The target is a Uma2 family endonuclease from Oscillatoriophycideae.

Target sequence: MSPTSDNLAQETNHNKIALNFAANLKFALKGQAYDIYIGDVRLWIPDYSQYTYPDTMVIQGKPIYTGKGKTTVMNPLLIVEVLSKSTRNYDQGEKFLYYRSIPHFQEYILIDQARYHVIQYTKTSEEKWLLTEQTSEAAILELNNIDFTINFSDIYEGINFEENDES

Starting minibinder sequence: RAGDYETVRIELDGDDLYVEADDELVASVDLDDGTDLDATPVVDSVVAPALYFAPNHSREELEAQAQAAVDEYRARRAAQ

Predicted structure:
Amino acid sequence: MSPTSDNLAQETNHNKIALNFAANLKFALKGQAYDIYIGDVRLWIPDYSQYTYPDTMVIQGKPIYTGKGKTTVMNPLLIVEVLSKSTRNYDQGEKFLYYRSIPHFQEYILIDQARYHVIQYTKTSEEKWLLTEQTSEAAILELNNIDFTINFSDIYEGINFEENDES
Amino acid sequence: RAGDYETVRIELDGDDLYVEADDELVASVDLDDGTDLDATPVVDSVVAPALYFAPNHSREELEAQAQAAVDEYRARRAAQ
Repeated sequence: MSPTSDNLAQETNHNKIALNFAANLKFALKGQAYDIYIGDVRLWIPDYSQYTYPDTMVIQGKPIYTGKGKTTVMNPLLIVEVLSKSTRNYDQGEKFLYYRSIPHFQEYILIDQARYHVIQYTKTSEEKWLLTEQTSEAAILELNNIDFTINFSDIYEGINFEENDES
Repeated sequence: RAGDYETVRIELDGDDLYVEADDELVASVDLDDGTDLDATPVVDSVVAPALYFAPNHSREELEAQAQAAVDEYRARRAAQ
């Protein structure tokens, strides 16, 4: 299906938010034993026989690939997804179910592109997940498993919500 | 199917560690990706998937296989 101009605006905002987050994260993790993957790197989830393409994945240490091609990984520590109206329920429902079966997976960040809204899930030592939400323009996201903080002004840099009809 | 494999081994192939379950490649790790092997838990990175696919195997034996493969890789790199 060819995109409409509204779809292109959503893809632009989605792309900018994903880039803002990944660029800040990459800079903060420089020289440390993390690999950061965006967009086109596929995730294999064996327990559910599912492949996904997270907007950002962080792997601590070496990537574990499935098969020979070094194109599909199995061991993210952190996954970041930028939400759209069409994917919001899937990203919070079935996709999160799949990701929780990954032993290395500790933290899940969901970033709304239609307003200041970030949902953070953090795995606890008791096999439980803590949900934290922040909705203030002045909020600060602090990751729990990586020494990294980011202001919403940086996450949403260059984003004009008036261009987003999904609010 | 994960957990249904009868055999598993960890082998060096070129610059990669391979996990083979019932003679099928099920996971791999790249040793020549620019990271420091001493600072990265490479052995654990291949043993975990090996036990995931074939859980009825000795962790200690798999760790020894993985370490031997890493040592072989280091020896080859030192000779170049």

Every structure here is computed, and every statement about binding rests on a prediction of the interface, not on a measurement.

## Step 1: D33M

D33, in a binder loop, forms a salt bridge with target K62. With D33M, predicted binding is much weaker, and the variant cannot be placed on the target with confidence. Methionine has no charge to offer the lysine, so the loss of the ion pair is the likely cause. The starting design is kept.

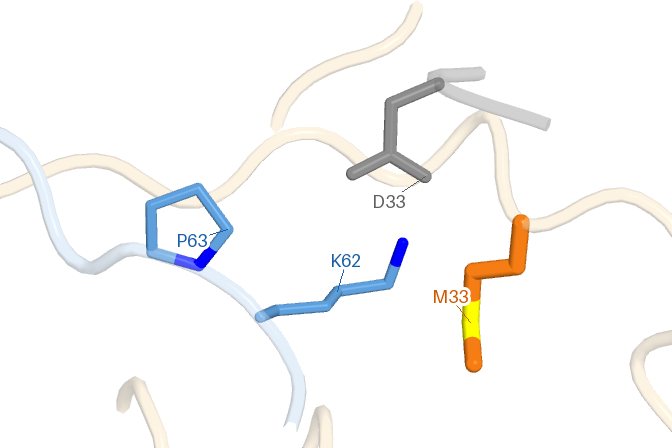
D33M, laid onto the earlier design's pose, near target K62 and P63, with the old side chain gray, the new one orange and target residues blue. The close-ups each come from a single predicted structure, whose polar contacts are dashed; a bond that most other predictions lack is treated as absent in the text.

## Step 2: V26L

V26, on the binder's third strand, only grazes target Y65, T66 and M74. Replacing it with leucine is expected to hurt badly, and no reliable pose emerges. Such light contacts explain little. Valine branches close to the backbone and favors strands more than leucine does, so the cost may lie in the binder's own structure. V26 stays.

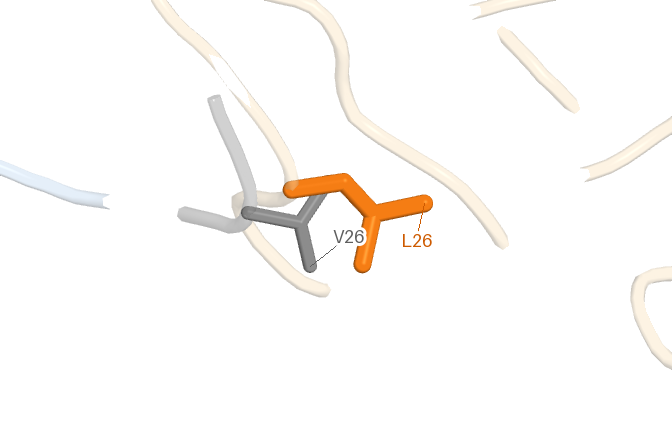
V26L, with no target residue close enough to be drawn.

## Step 3: V42I

V42, in the binder's first helix, rests against target K62. V42I lengthens it by a carbon, and the modelled interaction gets weaker. The variant's position on the target is uncertain, leaving no contacts to interpret. Possibly the space beside the lysine fits valine and little more. The change is dropped.

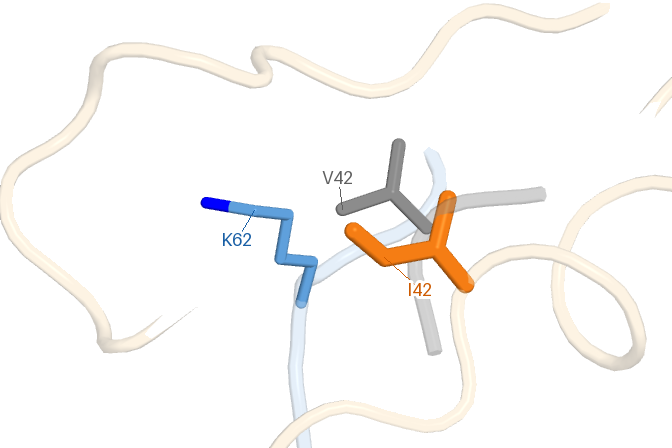
V42I beside target K62.

## Step 4: E20Y

E20, on the binder's second strand, has no lasting contact with the target. With E20Y, predicted binding is stronger. The tyrosine only brushes target K68, which hardly accounts for the gain. Its good fit to strand geometry, or the removal of a charge from an acidic binder, may matter more. The E20Y variant becomes the best design so far.

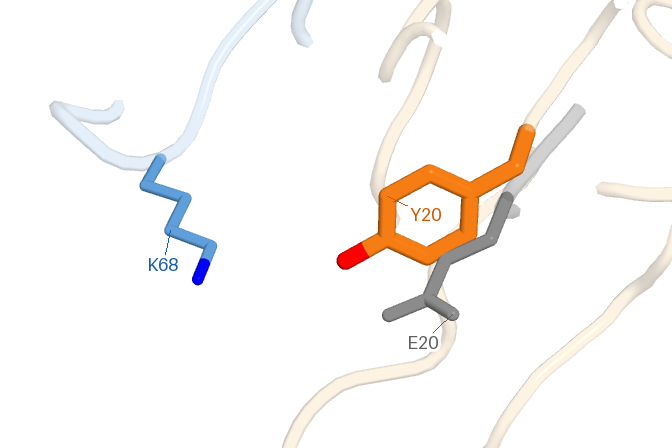
E20Y beside target K68.

## Step 5: Y52F

Y52, in the binder's first helix, lies against target P46 and P103 and hydrogen-bonds to target D47. Y52F removes only its hydroxyl group. The modelled interaction gets far weaker, and no dependable pose is found. Phenylalanine keeps the ring but cannot donate a hydrogen bond to the aspartate, which suggests that this position needs a polar group. The change is not kept.

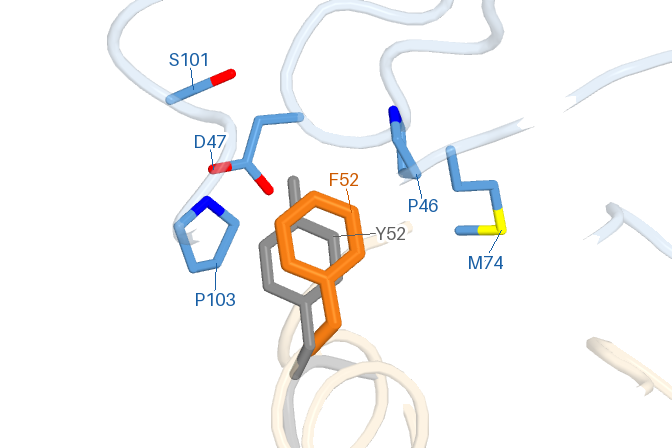
Y52F with target P46, D47, M74, S101 and P103.

## Step 6: V26L

V26L is now made in the design carrying E20Y, where the valine still lightly touches target Y65, T66 and M74. Predicted binding is weaker than for the best design so far. The backbone of L26 forms a hydrogen bond with target T66, and binder Y52 gains one to the backbone of target D47. These additions do not explain a loss, so leucine's fit within the binder remains the suspect. Valine is retained.

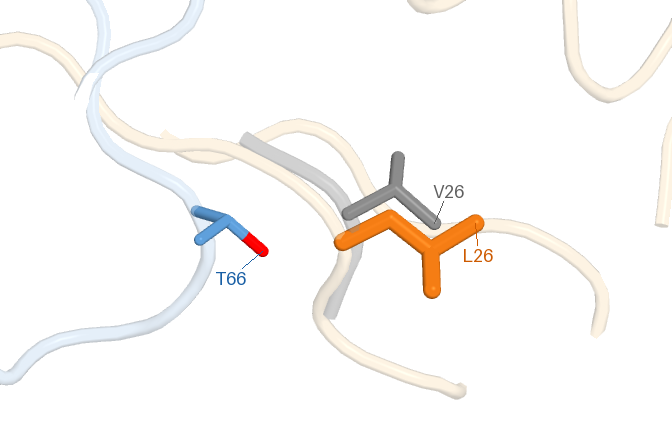
V26L beside target T66.

## Step 7: L25M

L25, on the binder's third strand, sits against G67 and K68 in a target loop. L25M is expected to hurt a great deal, and it leaves the binding pose unresolved. Both side chains are nonpolar, but methionine is unbranched and more flexible, and may give the loop a less firm surface to rest on. L25 remains.

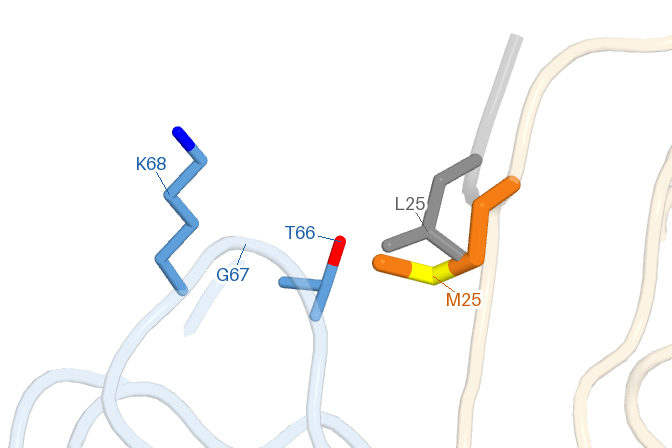
L25M with target T66, G67 and K68.

## Step 8: F53R

F53, in the binder's first helix, packs against target P46 and M74. When it becomes arginine, predicted binding is much weaker and the model settles on no trustworthy pose. Proline and methionine form a nonpolar patch, where a charged group would probably give up water without finding a partner. The change is discarded.

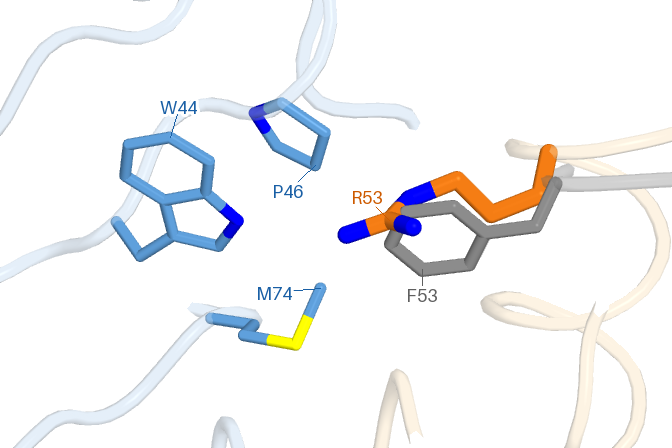
F53R with target W44, P46 and M74.

## Step 9: S28Y

S28, on the binder's third strand, pairs backbone to backbone with target Y65 and also hydrogen-bonds to the backbone of target G67. With S28Y, the modelled interaction gets far weaker.

The backbone pairing survives and the new ring packs on target Y65, but the bond to G67 is gone. Binder D16 loses its salt bridge with target K70, while binder Y18 and L25 lose contact with target K68 and G67, respectively. New contacts from binder V26 to target T66 and binder S45 to target I64 do not compensate. The bulky ring probably displaces the loop that serine helps to hold, and S28 stays.

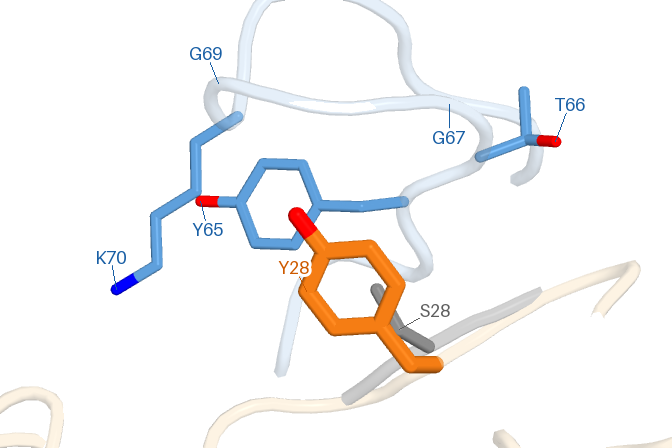
S28Y with target Y65, T66, G67, G69 and K70.

## Step 10: Y52H

Binder Y52, which touches target P46 and P103 and hydrogen-bonds to target D47, is changed to histidine. This is expected to help. H52 keeps the bond to D47 and the packing on P103, though it no longer packs on P46. Together with Y52F, this points to a need for a ring that can donate a hydrogen bond, although the contacts do not show why histidine does better than tyrosine. The best design so far now carries E20Y+Y52H.

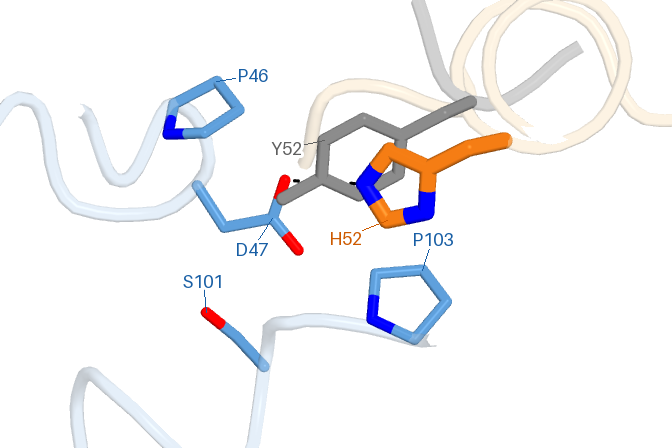
Y52H with target P46, D47, S101 and P103.

## Step 11: V26L

In the E20Y+Y52H design, binder V26 again makes only glancing contact with target Y65, T66 and M74. With V26L, predicted binding is much weaker. Leucine skims the same residues, while binder T40 gains packing on target K62 and binder H52 on target D47. The contacts offer no explanation, but a loss in each background suggests that the strand itself prefers valine, which is kept.

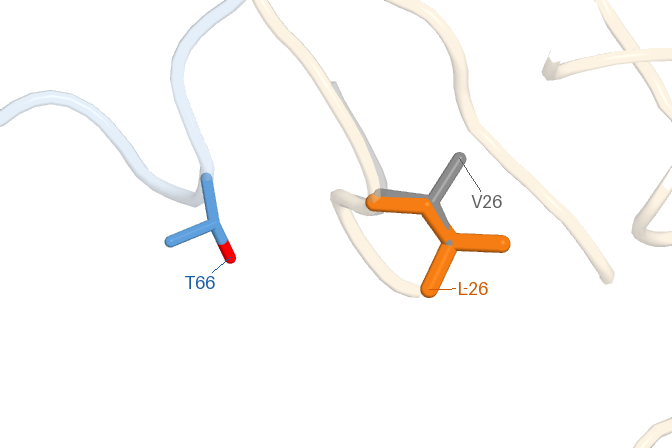
V26L next to target T66.

## Step 12: V29S

V29, on the binder's third strand, packs against target K62 and I64. V29S puts a small polar side chain there, and the modelled interaction gets weaker.

Serine leaves I64 and only brushes target K62 and P63. The partners of K62 also shift: binder D30 and D32 form salt bridges with it and binder P41 packs on it, while binder D33 and T35 lose their bonds to it. The new ion pairs apparently cannot make up for the lost packing and bonds. The change is set aside.

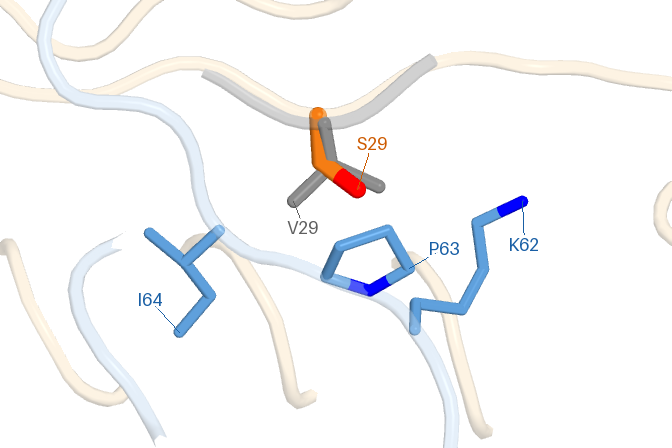
V29S with target K62, P63 and I64.

## Step 13: P49I

P49, in the binder's first helix, touches target I64. With P49I, predicted binding is stronger. Isoleucine keeps that contact and also reaches target H104. Binder S45 now hydrogen-bonds to H104, including through its backbone, and binder H52 packs on target D47, although binder D30 loses its backbone bond to target K62.

The larger nonpolar side chain probably fills the space between I64 and H104, and removing a proline may let the helix sit more favorably. The best design so far becomes E20Y+Y52H+P49I.

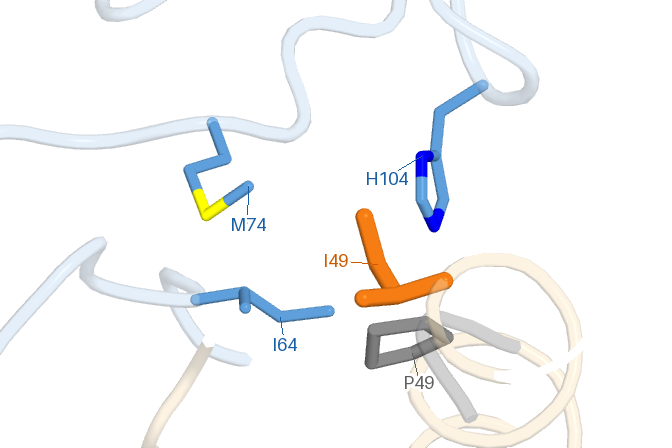
P49I with target I64, M74 and H104.

## Step 14: L37T

L37, in a binder loop, leans on target K62. L37T leaves predicted binding about the same. Threonine makes no persistent contact with the target, so the leucine's packing seems dispensable, perhaps because other binder residues already surround the lysine. The change is not carried forward.

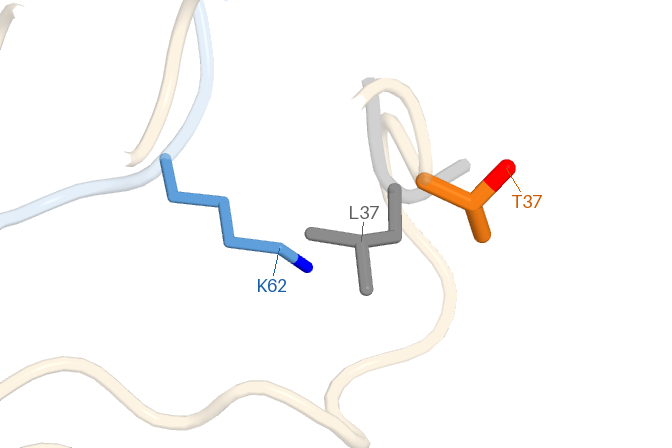
L37T near target K62.

## Step 15: V29P

Binder V29, packed against target K62 and I64, is replaced by proline. The change is expected to hurt severely. P29 still touches I64 but loses K62. Binder D30 gains a backbone pairing with target P63 and packs on P63 and Y65, giving up its packing on target K70. Binder S28 loses its bond to target G67.

Proline lacks a backbone NH and fits strands poorly, so it probably distorts this edge of the binder. Like serine, it fails to pack on both K62 and I64, and V29 is kept.

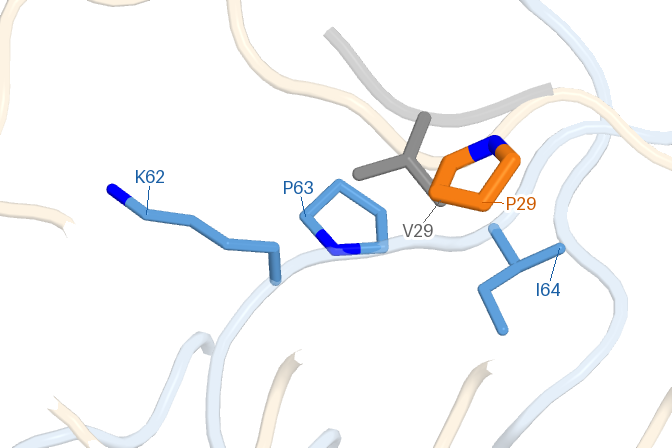
V29P with target K62, P63 and I64.

## Step 16: F53I

Binder F53 covers target P46 and M74. With F53I, the modelled interaction is essentially unchanged. Isoleucine only grazes M74. Elsewhere, binder T35 trades its hydrogen bond to target K62 for packing, and binder T40 meets target G61. Set beside F53R, this suggests that nonpolar character matters more here than an aromatic ring. With no gain, F53 stays.

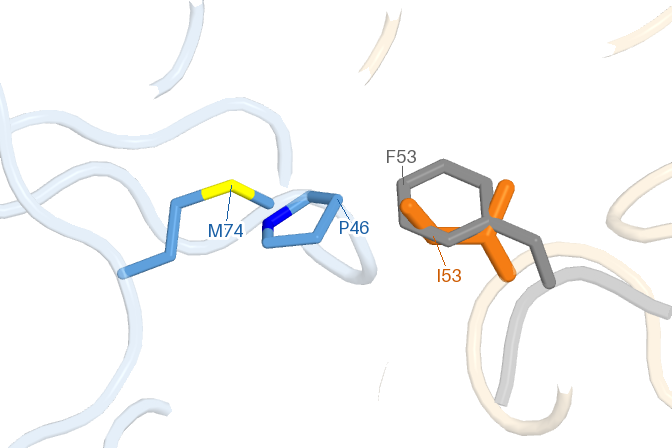
F53I with target P46 and M74.

## Step 17: L37F

L37F puts an aromatic ring on the binder loop where leucine touches target K62. It is expected neither to help nor to hurt. Phenylalanine packs on the same lysine, and since threonine does about as well without that contact, the position appears tolerant. Leucine is retained.

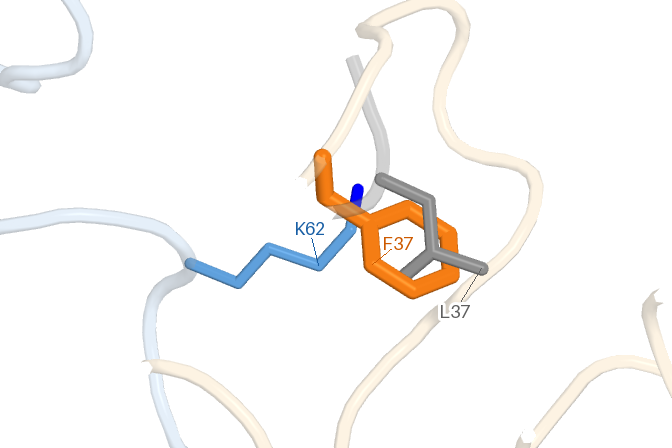
L37F beside target K62.

## What the predictions favor

The best design overall carries E20Y+P49I+Y52H. Its predicted binding is much stronger than that of the starting design, and its interface is modelled with confidence.

Final sequence: RAGDYETVRIELDGDDLYVYADDELVASVDLDDGTDLDATPVVDSVVAIALHFAPNHSREELEAQAQAAVDEYRARRAAQ

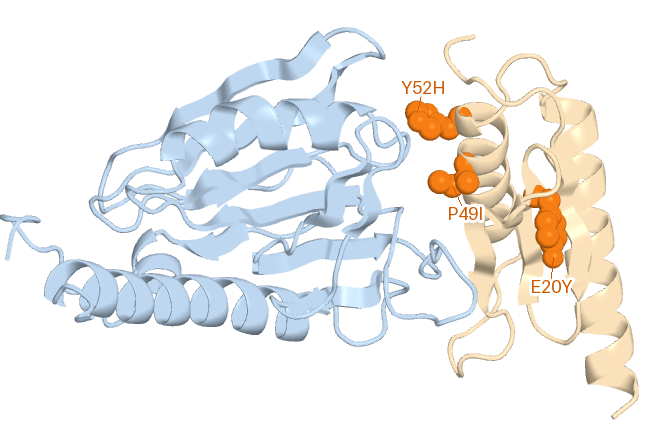
The final complex, with the target pale blue, the binder pale orange and the side chains that differ from the start as orange spheres.

Along the target loop from K62 to K70, the predictions favor a binder strand with closely fitting side chains. These are leucine at 25 against target G67 and K68, valine at 26, a small serine at 28 bonding to target Y65 and G67, and valine at 29 against target K62 and I64. Acidic residues meet the lysines: binder D33 pairs with target K62, and binder D16 and D30, neither varied here, pair with target K70. Tyrosine is preferred to glutamate at binder position 20, despite its slight contact.

On the binder's helix, the predictions favor valine at 42 beside target K62 and isoleucine at 49 against target I64 and H104. Position 52 does best with a hydrogen-bond donor for target D47, histidine above tyrosine, and position 53 with a nonpolar side chain near target M74. Binder loop position 37 accepts varied side chains.

The changes to avoid in the binder are removing the charge at 33 or the donor at 52, adding bulk at 28 or a charge at 53, and placing serine or proline at 29. Even conservative swaps at 25, 26 and 42 are predicted to weaken binding.